Biochemist: How does a small protein grip a helical surface where greasy side chains lie beside charged and polar ones? That is the problem on this V-type proton ATPase subunit from Bilateria.

The target sequence is MKGHMFNIDNGYLEGLCRGFKNGILKQTDYLNLVQCETLEDLKLHLQSTDYGNFLANVPSPMQTSVIDDKLREKMVTEFQHMRNHSVGELATFLDFITYSYMIDNIILLITGTLHQRPIAELFCQRIGGETEEVMCELLAFEADRRAFIITINSFGTELTKDEREKLYPTCGKLYPDGLKALARADDYDQVRSVAEYYSDYKMCFEGAGTNPGEKTLEDKFFEHEVKLNVNGFMQQFHFGIFYSFLKLKEQECRNIIWIAECVAQKHRAKIDNYIPIF

The starting design, a 68-residue minibinder, is NREERRRVIELLEELLEALADPDATDEEINRKSRELGKAAYRYFVSEGERVYFFDDGNGPPMLFYLRN

Folding the sequences together gives this model.
């Protein structure tokens, strides 16, 4: 049975990961953070959370870039703790998502695009079962989001439709027919028309606006990503919970940095635009 | 510079090849990932990019792009 793929050591790490879930900031935490008037206020509120004294050695006045560095350090520490206590196929899985993460970041920074099939997907297919089901859904969304962003960002550039198509991931729900239609799109409205054939993407585009104060399409994609990864924690006995934890912590970091930037720049009109997780 | 960029691309291709090779050992893959991560970190910092890099020598390094 699929649940029997977990041995006692993996059960301990799943319990530890679910304990980290309890440390993920809740809506009440965000309500407190958005009330902060200074970054020192924000530091003080985070001290009452699992972040604790993570900013203790940051000299005043604090810069948001330094807060971002410390948030990443905390996330890496939590992930490394899980990796250092993992064995067997779980350790291999965590290593593969680490390789994939590094490779994707390097490709993005060098080319401005992501065009490689996720290596973690191949390993998830080998594991099978619930891990494969959960990971395939998460990775398919990531691939499709990238294809939408590549297309939208290509408008008004020298990138031809043929060149654009070559940059798409060759996977996801859009593959192959949705990607062919997307490659031929001339403007945002045509991209929206492609998305209308996919109910989850249709809802993202319908909820997105261009007026000040409205959520952007990127915000709607992050909301959907959060929904998928939160759903991963609702299922038991799959390795995907560790990937979902990492993705949710990334969103938490984005939320805290968004609020911190709004506080630092005194631009509070959109301070509530963070993406709630739980 | 262009030499550092080319070196990053070369190391990236080497790591991708090793990941696809069923005979590659975990130690070989980790070594290549470390070489790539260090070269990439050096290149991106020299280009003014903000990246977070972690390598304690025990497992694969981690590299994250940071917003400015």
């Amino acid at each position: 049975m699929k649940g029997h793929m977990f041995n006692i050591d993996n059960g301990y790490l799943e319990g530890l990961c679910r304990g980290f879930k309890n440390g993920i900031l809740k809506q009440t935490d965000y309500l407190n953070l958005v009330q902060c008037e200074t970054l020192e206020d924000l530091k003080l509120h985070l001290q009452s959370t699992d972040y604790g004294n993570f900013l203790a050695n940051v000299p005043s006045p604090m810069q948001t870039s330094v807060i971002d560095d410390k948030l990443r350090e905390k996330m890496v520490t939590e992930f490394q703790h899980m990796r250092n206590h993992s064995v067997g196929e779980l350790a291999t899985f965590l290593d593969f998502i680490t390789y994939s993460y590094m490779i994707d970041n390097i490709i993005l920074l060098i080319t401005g695009t992501l065009h490689q099939r996720p290596i973690a997907e191949l390993f998830c297919q080998r594991i099978g079962g619930e891990t494969e089901e959960v990971m395939c859904e998460l990775l398919a969304f990531e691939a499709d989001r990238r294809a939408f962003i590549i297309t939208i960002n290509s408008f008004g550039t020298e990138l031809t439709k043929d060149e654009r198509e070559k940059l798409y991931p060759t996977c996801g729900k859009l593959y192959p027919d949705g990607l062919k239609a997307l490659a031929r799109a001339d403007d945002y409205d045509q991209v929206r028309s492609v998305a209308e054939y996919y109910s989850d993407y249709k809802m993202c585009f319908e909820g997105a606006g261009t007026n000040p104060g409205e959520k952007t399409l990127e915000d709607k994609f992050f909301e959907h990503e959060v929904k998928l990864n939160v759903n991963g924690f609702m299922q038991q006995f799959h390795f995907g919970i560790f990937y979902s934890f990492l993705k949710l912590k990334e969103q938490e970091c984005r939320n805290i940095i968004w609020i911190a930037e709004c506080v630092a720049q005194k631009h509070r009109a959109k301070i509530d635009n963070y993406i709630p997780i739980f | 510079n262009r030499e550092e960029r080319r070196r990053v691309i070369e190391l990236l291709e080497e790591l991708l090849e090793a990941l696809a090779d069923p005979d590659a050992t975990d130690e070989e893959i980790n070594r290549k990932s470390r070489e790539l991560g260090k070269a990439a970190y050096r290149y991106f910092v020299s280009e003014g990019e903000r990246v977070y890099f972690f390598d304690d020598g025990n497992g694969p390094p981690m590299l994250f792009y940071l917003r400015n």

Structural biologist: It sets two helices against a largely nonpolar stretch and two strands along the more polar surface nearby. Every structure and binding effect here is a prediction model's presumably reasonable guess, and none is measured.

Biochemist: What does L63F do in the binder's second strand?

Structural biologist: Predicted binding is greatly improved. Leucine offers a backbone hydrogen bond to target N105. Phenylalanine keeps it and also lies against target M102, N105, I106 and L109, so its broad ring probably covers that patch better. This becomes the working design.

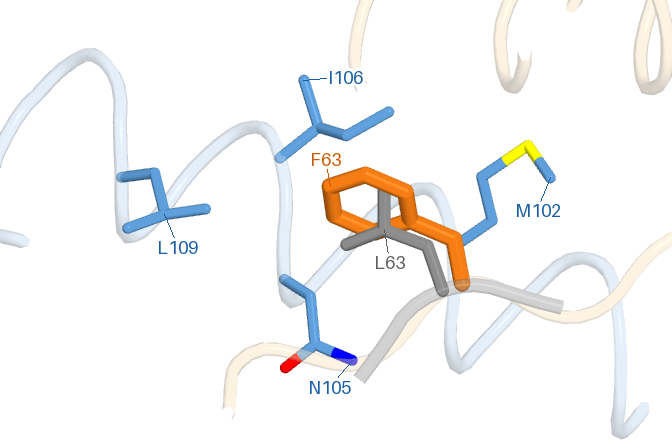
L63F beside target M102, N105, I106 and L109, with the old side chain gray, the new one orange and target residues blue. Only one of the repeated predictions is pictured each time, with dashes for its possible hydrogen bonds; the description keeps to bonds found in a majority of the models.

Biochemist: And N58Q, in a binder loop?

Structural biologist: Predicted binding is unchanged. Either amide rests against target N84, and the extra length adds no new partner. We keep N58.

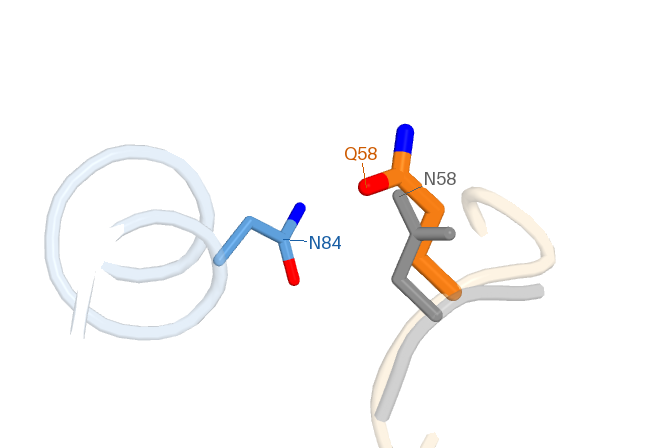
N58Q beside target N84.

Biochemist: What about D56S, in the same loop?

Structural biologist: It makes no real difference to predicted binding. Aspartate hydrogen-bonds to target N84 and serine to target Q80, perhaps an even trade. D56 stays.

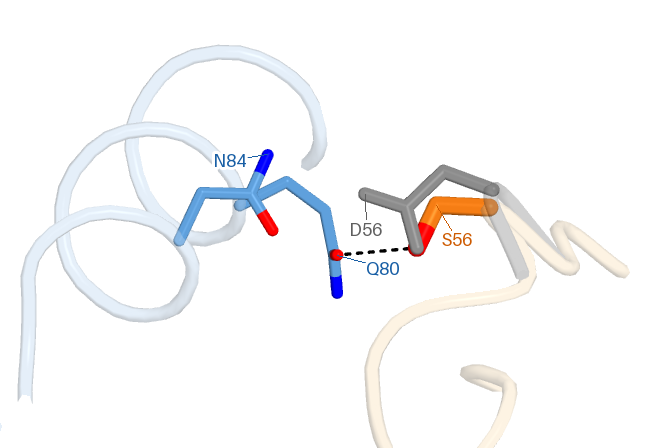
D56S with target Q80 and N84.

Biochemist: How does F64L fare in the second strand?

Structural biologist: Predicted binding is about the same. The ring touches target R72, M75, V76 and Y101, while leucine reaches only Y101. Binder M62 picks up target T98 and Y101, which may compensate. The working design retains F64.

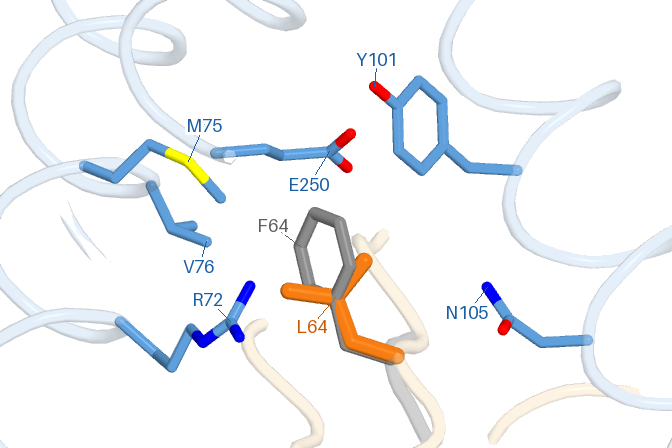
F64L among target R72, M75, V76 and Y101.

Biochemist: What happens with S33R, in the binder's second helix?

Structural biologist: It is predicted to weaken binding sharply. Serine sits against target Y99. Arginine still touches that ring and adds a hydrogen bond to target T98, but binder P60 loses its contact with Y99. I suspect the long side chain crowds the interface.

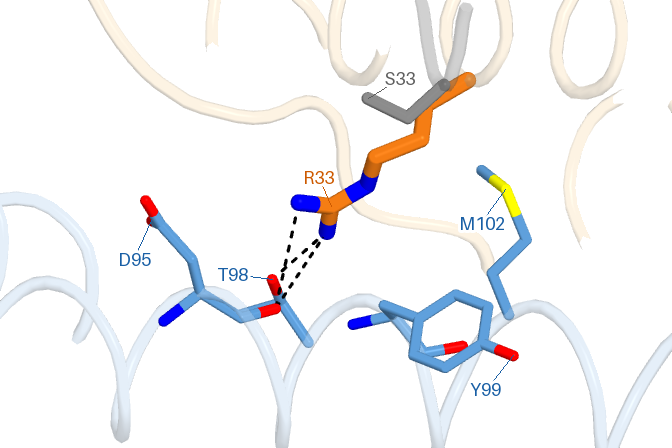
S33R near target D95, T98, Y99 and M102.

Biochemist: And S33L?

Structural biologist: Predicted binding is again greatly reduced. Leucine touches target M102 as well as Y99, while binder L19 comes away from target F96. Since a charged and a nonpolar replacement both cost so much, size is the likely problem. Serine stays.

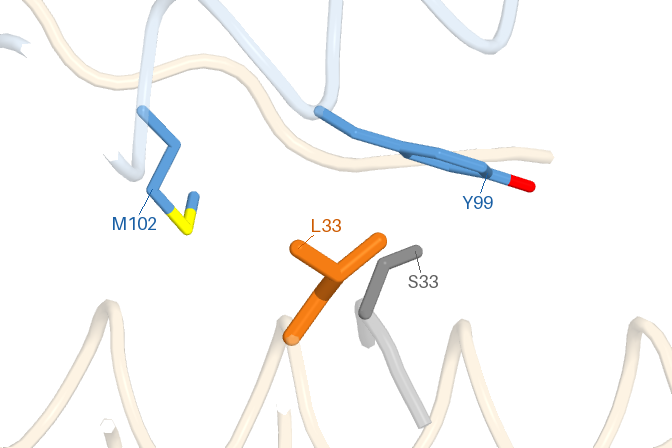
S33L with target Y99 and M102.

Biochemist: What does Y52H do in the binder's first strand?

Structural biologist: It leaves predicted binding essentially level. Tyrosine lies across target R72, E73 and V76, whereas histidine hydrogen-bonds to target D69. The polar contact may offset the lost coverage. We keep Y52.

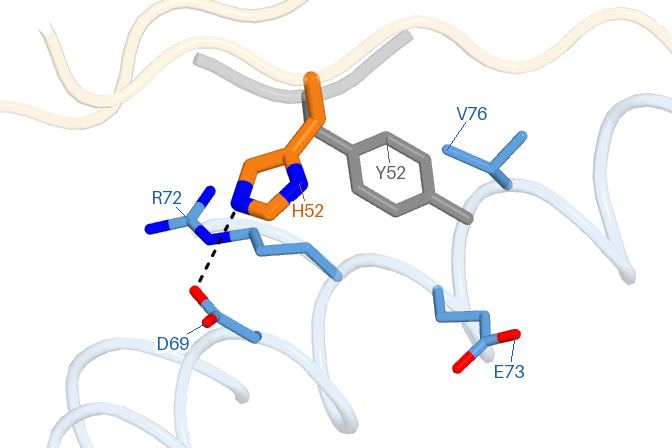
Y52H with target D69, R72, E73 and V76.

Biochemist: What about I29R, in the second helix?

Structural biologist: That mutation is predicted to strengthen binding. Isoleucine touches only target Y99, while arginine spans F96 too. Its long aliphatic stem and charged tip plausibly suit aromatic rings. Binder D26 also gains a hydrogen bond to target T92, and binder Y65 a backbone one to target N105, so the benefit may be distributed. R29 joins F63 in the working design.

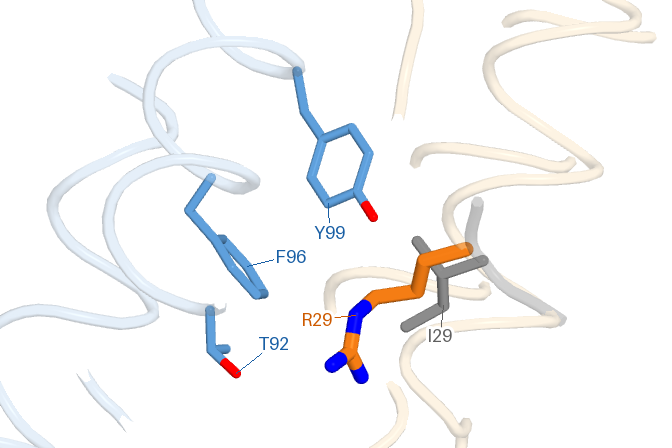
I29R with target T92, F96 and Y99.

Biochemist: How does L19F fare in the binder's first helix?

Structural biologist: Predicted binding is reduced. Phenylalanine keeps leucine's contacts with target F96 and Y99 and adds I103 and I119. However, binder R29 loses F96 and the D26 bond to target T92 disappears. The ring seems to gain surface at its neighbors' expense, so L19 remains.

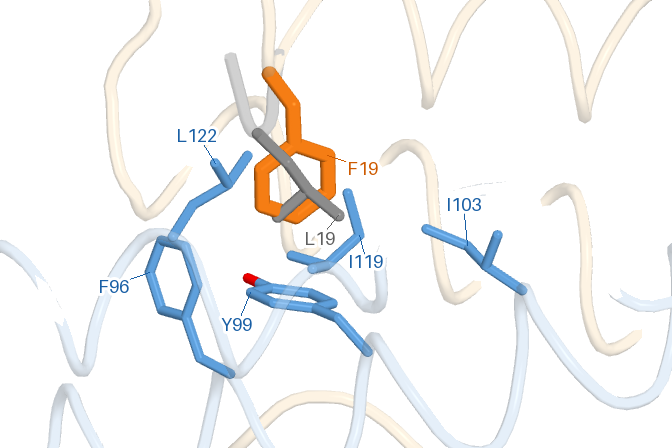
L19F among target F96, Y99, I103 and I119.

Biochemist: What if F63L restores the original leucine, with R29 present?

Structural biologist: This step is predicted to weaken binding. Leucine still touches target M102 and I106, but gives up L109 and N105, including the backbone hydrogen bond. Binder Y65 loses its own bond to N105. The ring apparently helps seat the whole strand, and we keep it.

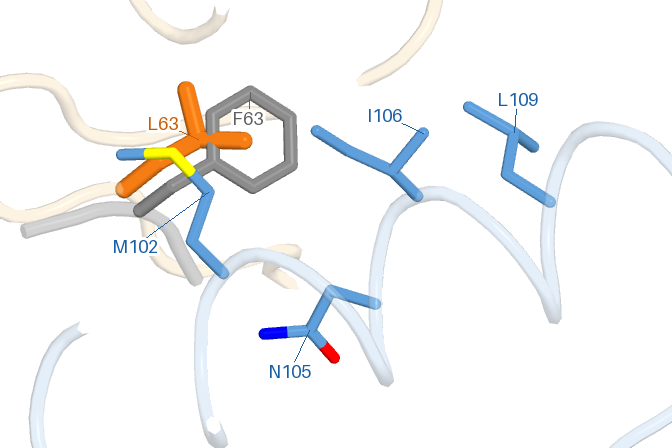
F63L with target M102, N105, I106 and L109.

Biochemist: And Y52L, in the first strand?

Structural biologist: Predicted binding is effectively unchanged. Leucine keeps target R72 and trades E73 and V76 for D69, while binder F54 takes up R72 and E73. With histidine also tolerated, this position looks permissive. Tyrosine stays.

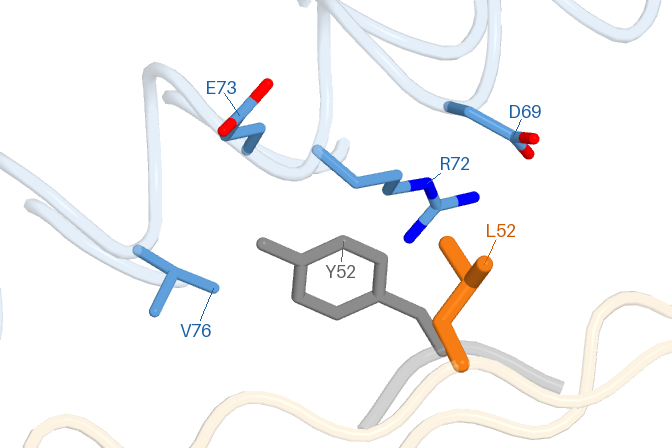
Y52L with target D69, R72, E73 and V76.

Biochemist: What does R50K do in the loop before that strand?

Structural biologist: Predicted binding is reduced. Both residues form a salt bridge with target D69, but only arginine also touches target S65 and hydrogen-bonds to its backbone. Its branched guanidinium can probably serve two partners more easily than lysine's single amine. We retain R50.

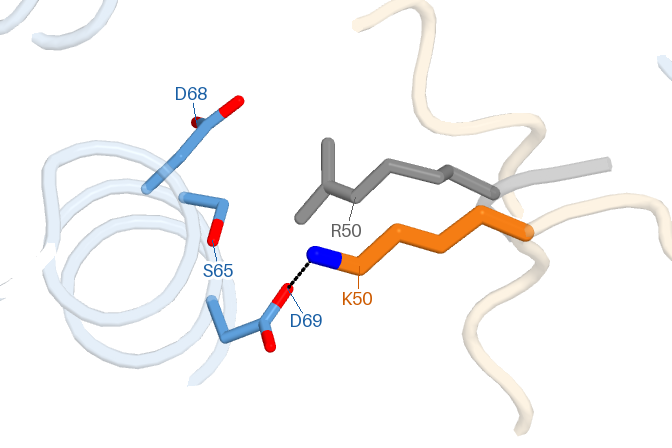
R50K near target S65, D68 and D69.

Biochemist: What about L16V, in the first helix?

Structural biologist: It is predicted to weaken binding. Both side chains touch target I103, though the bond between binder D26 and target T92 is lost. Valine is shorter and less suited to helices, so it may fit less snugly. L16 stays.

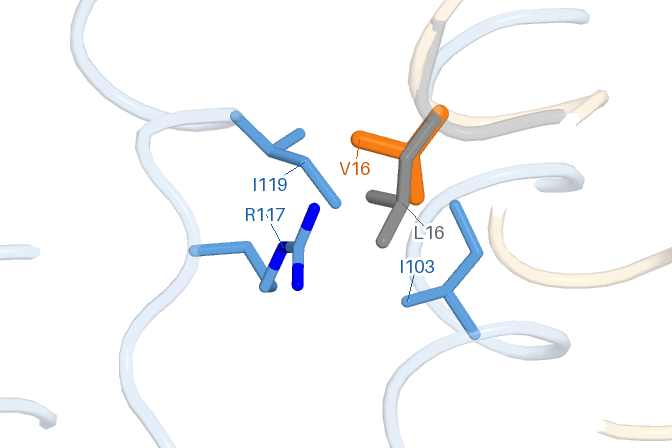
L16V near target I103, R117 and I119.

Biochemist: And F44M, in the second helix?

Structural biologist: Predicted binding is greatly reduced. Methionine touches target L109 just as phenylalanine does, and binder V8 even gains target I110, so the contacts don't explain the drop. Perhaps the rigid ring supports the binder's own fold. We keep F44.

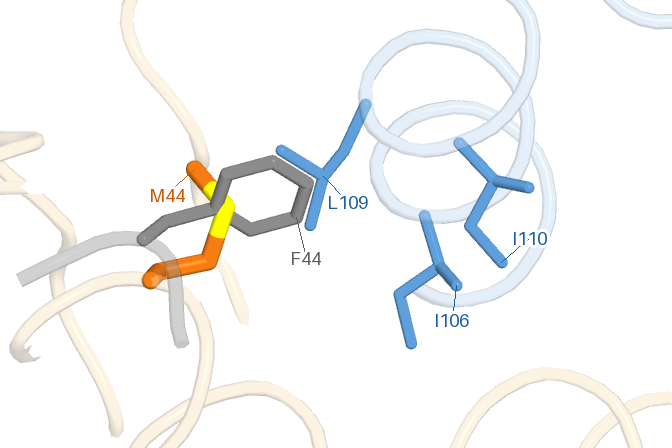
F44M near target I106, L109 and I110.

Biochemist: Which design comes out best overall?

Structural biologist: The one carrying L63F and I29R. Its predicted binding is greatly improved over the start, and its interface is modelled with confidence.

Its sequence is NREERRRVIELLEELLEALADPDATDEERNRKSRELGKAAYRYFVSEGERVYFFDDGNGPPMFFYLRN

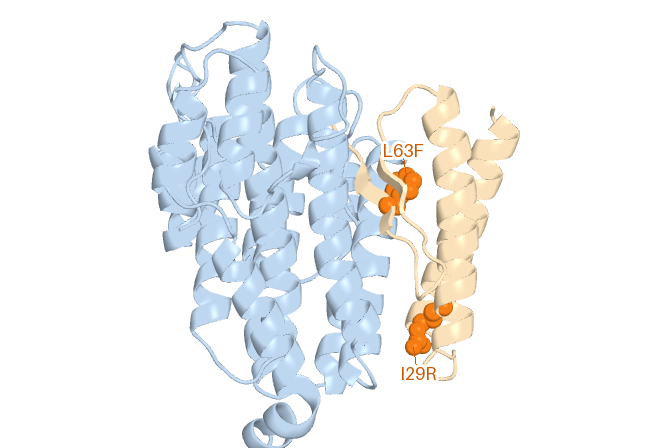
The final complex, with the target pale blue, the binder pale orange and the side chains that differ from the start as orange spheres.

Biochemist: So what does this target want from a binder?

Structural biologist: The predictions favor phenylalanine at binder position 63, covering target M102, I106 and L109 while the strand's backbone bonds to N105, and another at 44 beside L109. They favor leucines at 16 and 19 against target I103, F96 and Y99, arginine at 29 across those two rings, and arginine at 50 linking target S65 and D69. Binder positions 52, 56, 58 and 64 tolerate the substitutions tried.

The predictions argue against enlarging the binder's S33 or L19, even for extra contacts, and against shortening L16, giving up the rings at 44 and 63, or treating lysine as equivalent to arginine at 50.